# A nanobody against a Microviridae nonstructural protein

The surface covered by this nanobody combines strands, short helices and loops, with hydrophobic side chains bordered by charged and polar ones. It belongs to a nonstructural protein from an unclassified member of the Microviridae. The structures are computed, and every binding outcome rests on an assessment of those modelled interfaces, not on measurement.

Target sequence: MTQRAVLAVFDSAVQAYGQPIFVAHVGAGVRSFQDEVQRPAQDNSLHMHSEDYHLSHIADYDEETGAFTVPREGVRVLIRGKDVPKKEHQA

Starting nanobody: QVQLVESGGGLVQPGGSLRLSCAASRSISWFDVVGWYRQAPGKERESVASHQGPSPTEYADSVKGRFTISRDNAKNTVYLQMNSLKPEDTAVYYCTTRDWRSGEESWGQGTQVTVSS

Predicted complex (target, then binder):
């Protein structure tokens, strides 16, 4: 089975998706999105402007046939930047 | 546009190891694609390794098991650990990134790796 999920981050300030991201499972993308939102850096727009972004599942891709198809549950938001928990200092 | 500077190249004997470093001028997102390419004299550039955080890491068949790409986002640095080096690995090695927002690619100037007795 060579199906991959295709994810993309939507930037509401420019009303566009970024580059497609091919993952074996949507959960890996969700975890990476959370990690990036929580990574402090002045040039990290996902951290600095998290309310502008969400991660979506936009397609599935079959590596054997080359076909892109609509995800089984439709194009949908997986997680919004504003809903990522803030990290706090831990002792 | 990210500026990338490679280091760690040099002359090494067959069977030896080198670790290449690539310093980026800004932080690297988990969603950016990072990678290494190489070009030997008279040959086309070839992908050696690429990594994008949520995606499986990819290696050229000729380096699988010997090379490992890694990154330290806190230091804005990408690495290529090269073990069991062979004369066929002799090339200029380039660090690359692709921006997750625009798809814009950035390339370093390259660092020479020479594997020779």
């Amino acid at each position: 089975m060579t199906q991959r999920a295709v994810l993309a981050v939507f930037d509401s300030a420019v009303q566009a998706y970024g580059q497609p991201i091919f993952v074996a499972h949507v959960g890996a993308g969700v975890r990476s999105f959370q990690d990036e939102v929580q990574r402090p850096a002045q040039d990290n727009s996902l951290h600095m402007h998290s309310e502008d972004y969400h991660l979506s599942h936009i397609a599935d891709y079959d590596e054997e046939t080359g076909a892109f198809t609509v995800p089984r549950e439709g194009v949908r938001v997986l997680i919004r930047g504003k809903d990522v928990p803030k990290k706090e200092h831990q002792a | 546009q990210v500026q990338l500077v490679e280091s760690g190249g040099g002359l090494v004997q067959p069977g030896g190891s080198l670790r290449l470093s690539c310093a980026a001028s800004r932080s690297i997102s988990w969603f950016d694609v990072v990678g290494w390419y190489r070009q030997a004299p008279g040959k086309e550039r070839e992908s050696v390794a690429s990594h994008q955080g949520p995606s499986p890491t990819e290696y050229a068949d000729s380096v699988k098991g010997r090379f490992t790409i890694s990154r330290d986002n806190a230091k804005n640095t990408v690495y290529l650990q090269m073990n069991s080096l062979k004369p066929e690995d002799t090339a200029v090695y380039y660090c690359t990134t692709r921006d997750w927002r625009s798809g814009e690619e950035s390339w370093g100037q390259g660092t020479q790796v020479t594997v020779s007795s």

Residues are numbered sequentially along each chain, without an antibody numbering scheme. Each variant is built on the baseline, the best design so far, and compared with it.

## CDR1 and the hydrophobic patch

The mutation F31Y, in CDR1, lowers predicted affinity. The binder's Phe31 rests against target Val9, Ile21, Ser32, Phe33 and Leu46. Tyrosine adds hydrogen bonds to the target backbone at Gly29 and Phe33 but loses Leu46, while binder Trp30 leaves target Asp35. The new bonds may not repay the cost of burying a hydroxyl.

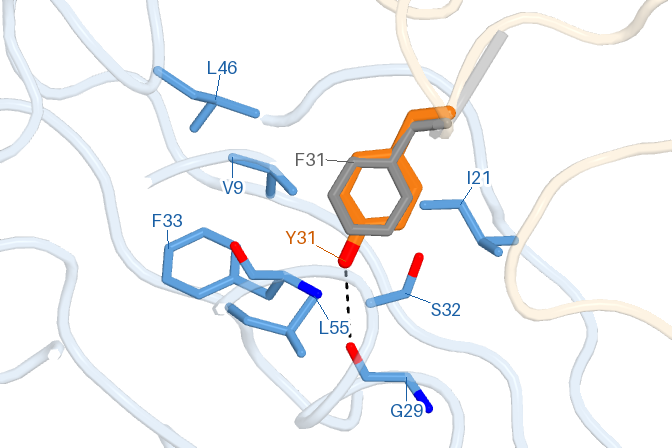
F31Y near target Val9, Ile21, Phe33 and Leu46, with the old side chain gray, the new one orange and target residues blue. These views use one predicted model apiece and draw its polar contacts as dashes; some don't hold up in repeat predictions, and the text doesn't count them.

With I28Q in CDR1 and W100L in CDR3, predicted binding is much weaker. Binder Ile28 only grazes target Arg39, whereas Trp100 lies against target Val9, Leu46 and Tyr53 and shares a backbone hydrogen bond with Gln19. Losing the broad indole ring is a plausible cause, but the variant cannot be placed reliably and neither mutation is isolated.

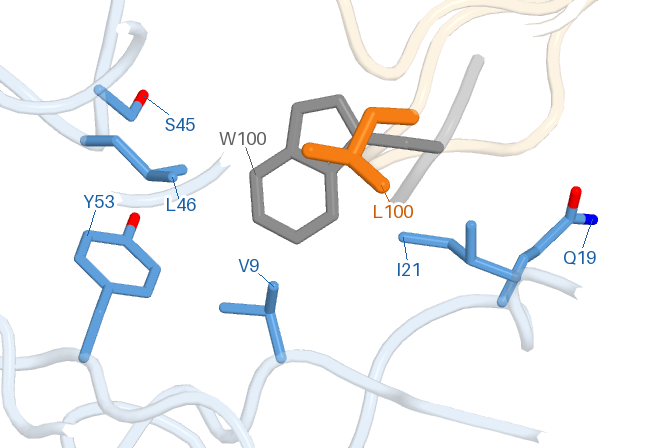
W100L with target Val9, Gln19, Leu46 and Tyr53.

Pairing I28V with P54S, in CDR2, comes out far behind in the prediction. Valine keeps the marginal contact with target Arg39. Binder Pro54 fits against target Val23, Ala28 and Ser32, but serine offers only a backbone hydrogen bond to Ser32. The pair may suffer from losing proline's rigid, nonpolar ring.

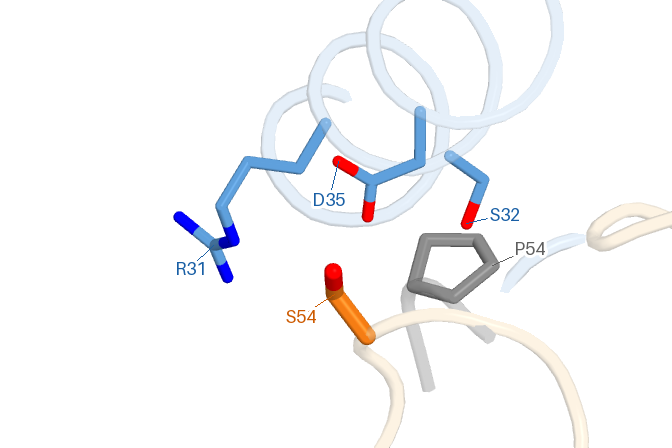
P54S near target Arg31, Ser32 and Asp35, with the old binder laid onto the new pose.

For F31S, predicted affinity is far lower. Of the patch that phenylalanine covers, serine only brushes target Ile21. Binder Trp30 gains contact with target Ser32, but Ser27 loses its hydrogen bond to target Arg39 and Ser29 its bond to Glu36. A small polar residue here seems to unsettle the surrounding loop.

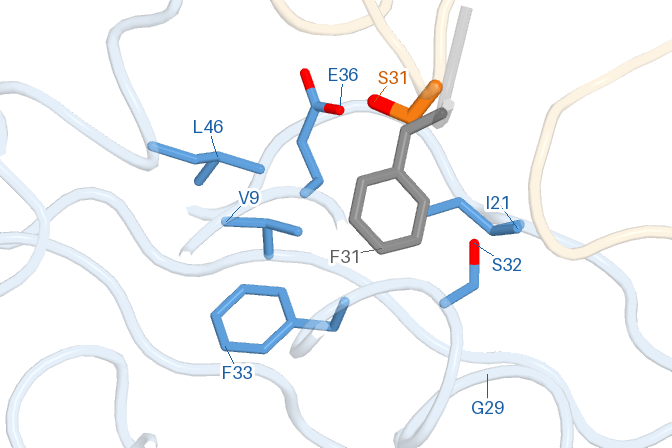
F31S with target Val9, Ile21, Phe33 and Leu46.

## CDR2 and the polar rim

The variant combining I28N with P56L, in CDR2, falls far behind in the prediction. Both original residues are peripheral, Ile28 near target Arg39 and Pro56 near target Arg4 and Phe22. No dependable binding arrangement emerges, and such faint contacts do not explain the loss.

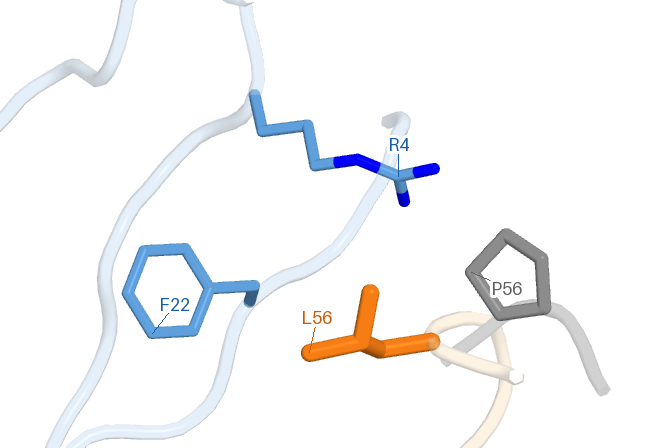
P56L beside target Arg4 and Phe22.

Predicted binding is also much weaker with S27T in CDR1 and Q52G in CDR2. Binder Ser27 hydrogen-bonds to target Arg39 and Asp43; threonine keeps the bonds to Asp43 but merely leans on Arg39. Glycine gives up Gln52's contact with target Ile21, and the salt bridge from binder Glu58 to target Arg4 disappears. Either mutation could be responsible.

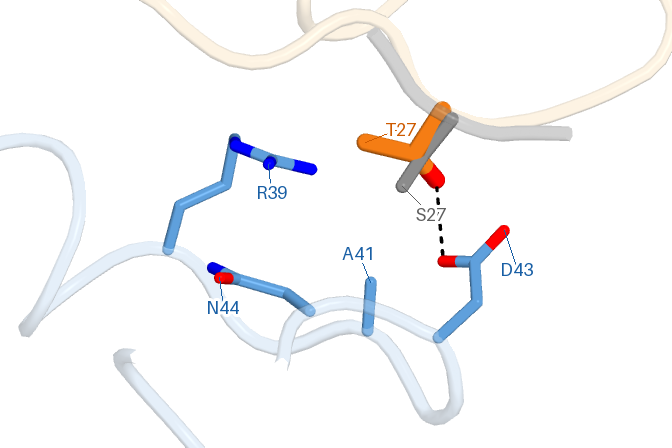
S27T with target Arg39, Ala41, Asp43 and Asn44.

S55N, in CDR2, leaves predicted affinity about the same. Asparagine keeps serine's hydrogen bond to the backbone of target Phe22 and adds one to that of Ala24, while binder Asn73 meets target Arg39. However, binder Phe31 loses target Val9 and Leu46, and the Glu58 salt bridge breaks. Gains and losses may cancel, and the mutation is not kept.

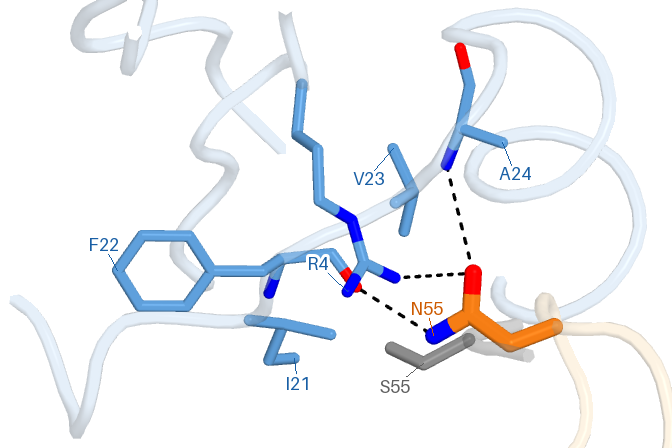
S55N alongside target Phe22, Val23 and Ala24.

Placing S29K in CDR1 makes predicted binding much weaker. Binder Ser29 hydrogen-bonds to target Glu36. Lysine, despite its complementary charge, reaches instead to target Asp43 and bonds to its backbone. Binder Trp30 also loses Asp35 and Glu36 and settles against Ser32, suggesting that the long side chain pulls CDR1 out of register.

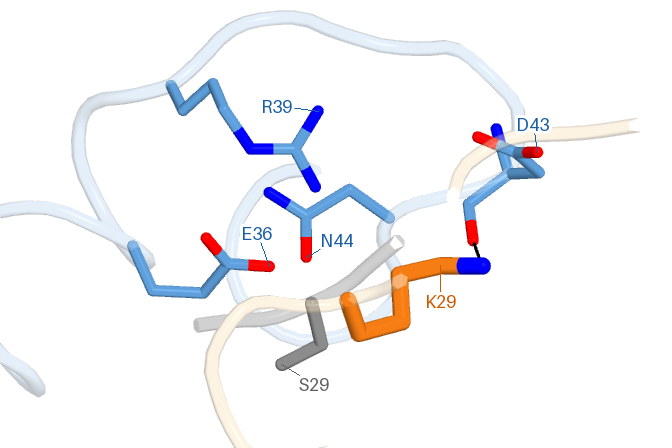
S29K near target Glu36, Arg39 and Asp43.

## CDR1 and CDR3 around the target's strands

Together, F31L and the CDR3 mutation R101Q come out ahead in the prediction. Leucine lies against target Ser32 and Glu36 instead of spanning the hydrophobic patch. Binder Arg101 forms a salt bridge with target Asp11 and hydrogen bonds to Ser45 and Tyr53; glutamine hydrogen-bonds to Asp11 and, through its backbone, to Gln19. The smaller residues may let the loops seat more comfortably, though their separate effects are unknown. Both enter the baseline.

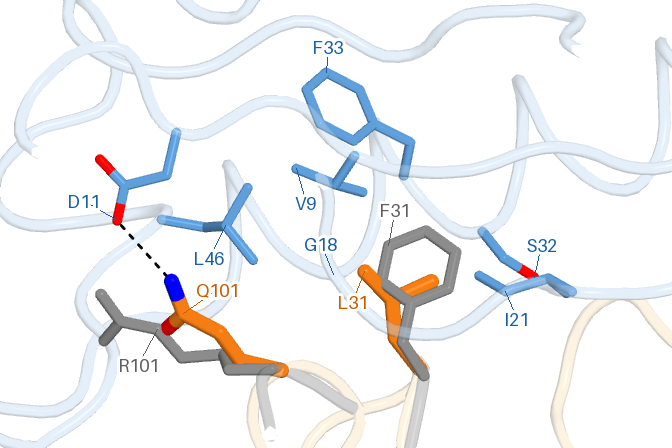
F31L and R101Q with target Val9, Asp11, Ile21 and Ser32.

Predicted affinity drops when I28Y accompanies R98T, in CDR3. Tyrosine remains as marginal to target Arg39 as isoleucine, and threonine loses Arg98's slight contact with target Gln19. These contacts offer little explanation.

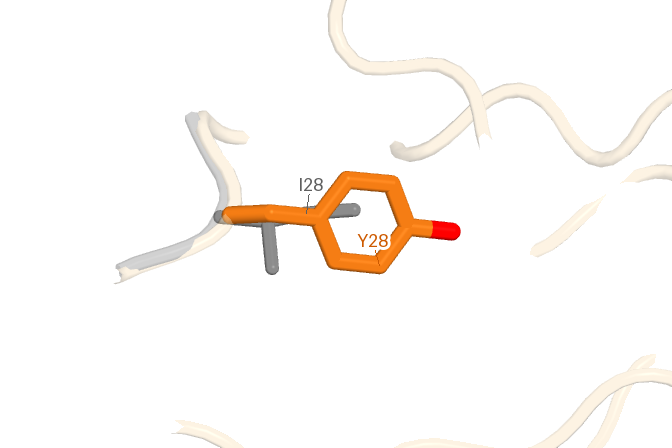
I28Y, with no target residue close enough to be drawn.

The reversion L31F, joined by S102T in CDR3, gives weaker predicted binding. Phenylalanine regains the patch around target Val9, Ile21, Phe33 and Leu46, and binder Pro54 gains target Ala28. Threonine, like serine, just skims target Gln19. Broader contact does not ensure a better prediction, although the threonine may contribute to the decline.

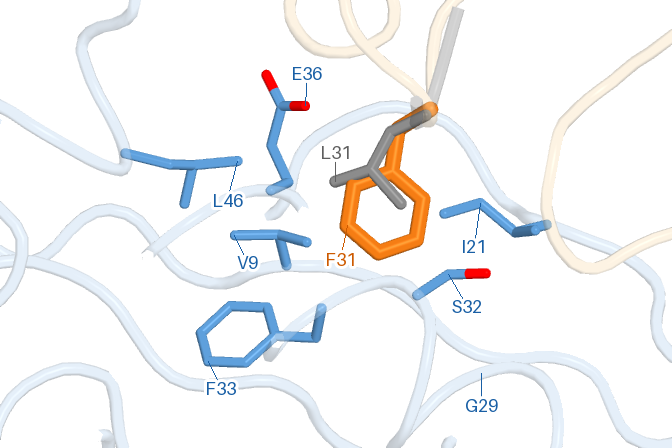
L31F with target Val9, Ile21, Phe33 and Leu46.

G53A, in CDR2, together with the reversion Q101R lowers predicted affinity sharply. Binder residue 53 stays at the fringe of target Ser32. Arginine bonds to target Ser45, losing glutamine's links to Asp11 and Gln19 without recovering the salt bridge. Those losses may matter, as may strain from replacing a loop glycine.

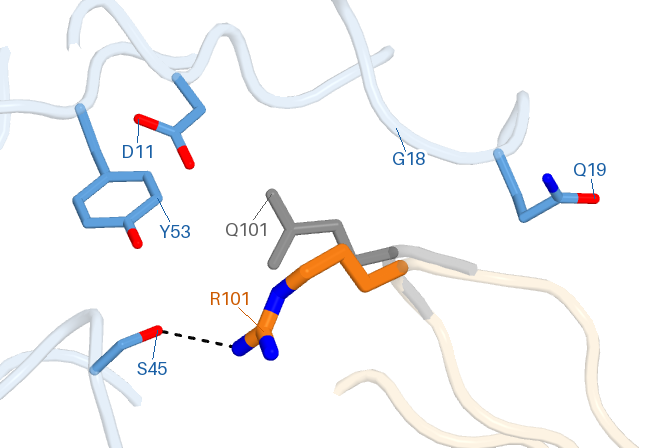
Q101R near target Asp11, Gln19, Ser45 and Tyr53.

A variant with L31I and S102D comes out behind in the prediction. Isoleucine touches target Ile21 in place of Ser32 and Glu36, while aspartate remains at the edge of target Gln19. Branching close to the backbone may suit position 31 poorly, but the added charge could also be involved.

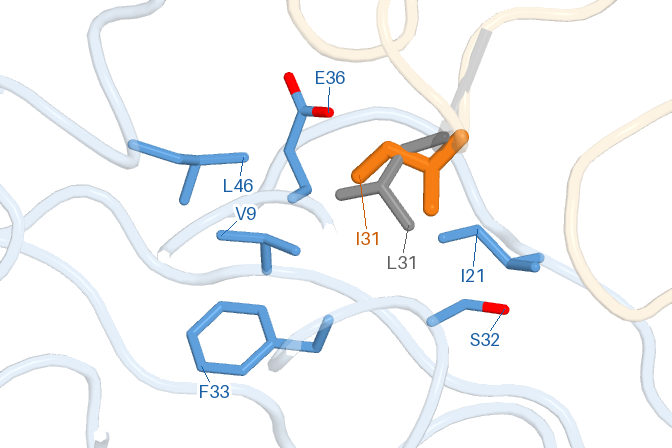
L31I with target Ile21, Ser32 and Glu36.

## The loop flanks near target Asp43 and Gln19

Predicted binding is far weaker with S27K and the CDR3 mutation G103S. In the baseline, Ser27 bonds to target Arg39 and Asp43, and Gly103 hardly reaches target Gln19. The variant's placement is too uncertain to read. Lysine could be repelled by Arg39, or serine could restrict the CDR3 backbone.

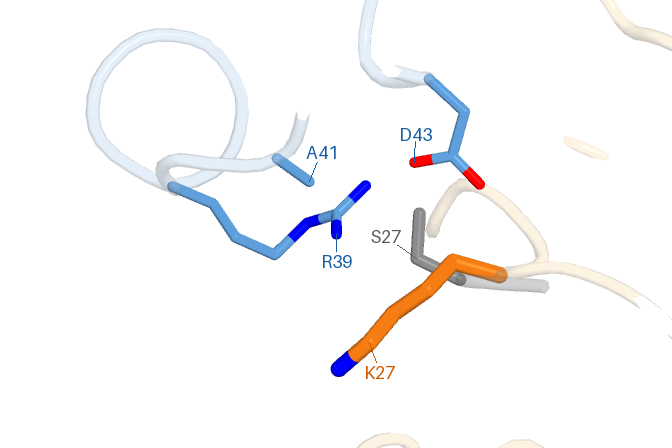
S27K near target Arg39, Ala41 and Asp43.

On its own, G103T puts the design far behind in the prediction. The faint contact with target Gln19 persists, yet binder Gln101 loses its bond to target Asp11, and Leu31 leaves target Ser32 and Glu36. Glycine probably permits a loop shape that positions other residues.

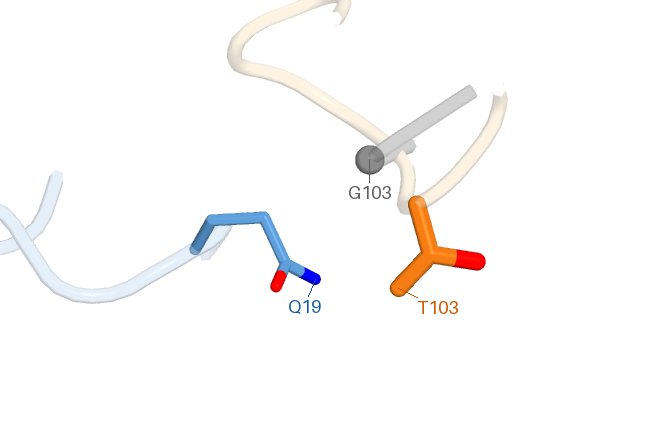
G103T beside target Gln19.

## The strand edge and the central helix

Applied to the current baseline, S55N raises predicted affinity and is retained. Asparagine preserves the hydrogen bond to the backbone of target Phe22 and adds contact with Val23, while binder Pro54 gains target Ala28. The losses seen earlier with this mutation do not recur, so its value appears to depend on the residues at 31 and 101.

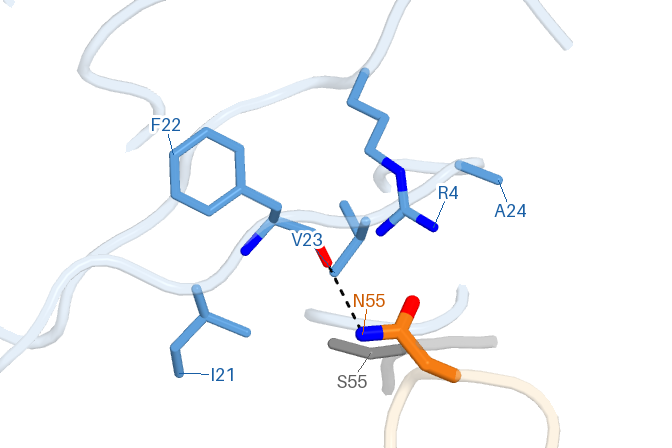
S55N with target Phe22, Val23 and Ala24.

With W30V in CDR1 and D99N in CDR3, predicted binding is stronger, and both are kept. Valine maintains tryptophan's contact and backbone hydrogen bond with target Glu36, exchanging Asp35 for Ser32. Binder residue 99 loses its charge but still only grazes target Gln19. A closer fit to the helix or the removal of that charge could account for the gain.

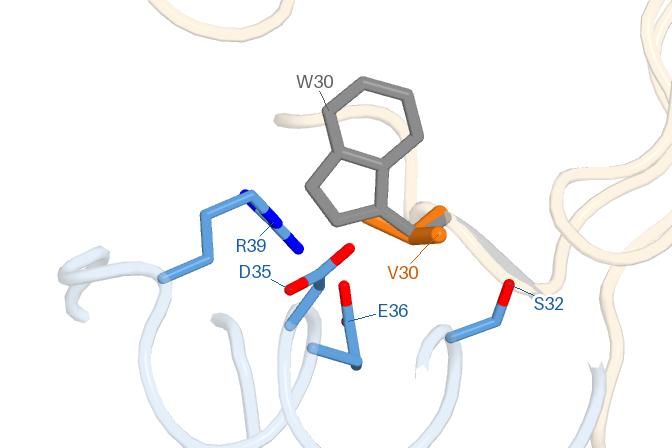
W30V near target Ser32, Asp35 and Glu36.

Combining W100L with Q101T makes predicted affinity much lower. The backbone bonds to target Gln19 survive, but leucine touches Ile21 instead of Val9, Leu46 and Tyr53, and threonine loses the bond to Asp11. Backbone pairing seems insufficient without these side-chain contacts.

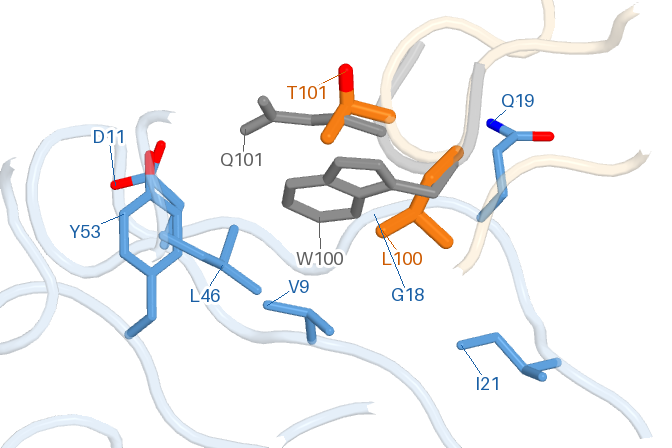
W100L and Q101T with target Val9, Asp11, Gln19, Leu46 and Tyr53.

## What the target asks of a binder

The best design carries W30V, F31L, S55N, D99N and R101Q. It comes out far ahead of the starting nanobody in the prediction, with a confidently modelled interface.

Final nanobody: QVQLVESGGGLVQPGGSLRLSCAASRSISVLDVVGWYRQAPGKERESVASHQGPNPTEYADSVKGRFTISRDNAKNTVYLQMNSLKPEDTAVYYCTTRNWQSGEESWGQGTQVTVSS

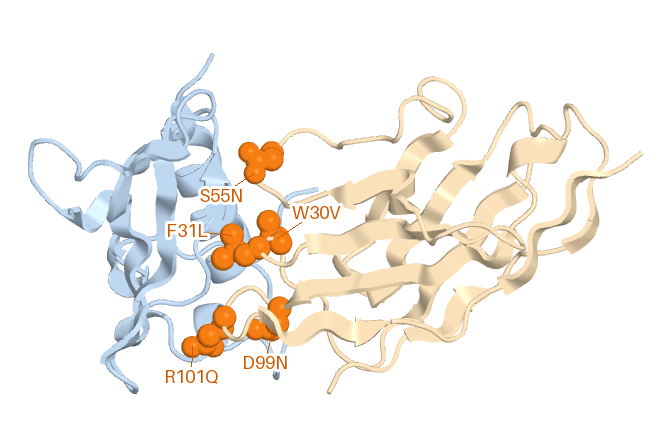
The final complex, with the target pale blue, the binder pale orange and side chains that differ from the start as orange spheres.

In CDR1, the predictions favor small hydrogen-bonding residues at 27 and 29, facing target Arg39, Asp43 and Glu36, followed by aliphatic Val30 and Leu31 against the helix at Ser32 and Glu36. In CDR2, they favor Pro54 against that helix and target Val23, with Asn55 bonding to the backbone of Phe22. In CDR3, they favor the large aromatic Trp100 over target Val9, Leu46 and Tyr53, and neutral, polar Gln101 reaching Asp11, with both backbones bonding to Gln19. Several of these preferences rest on paired mutations and remain tentative.

The clearest things to avoid, according to the predictions, are lysine at binder position 29, serine or tyrosine at 31, and threonine in place of Gly103, a residue that appears important despite having almost no contact with the target.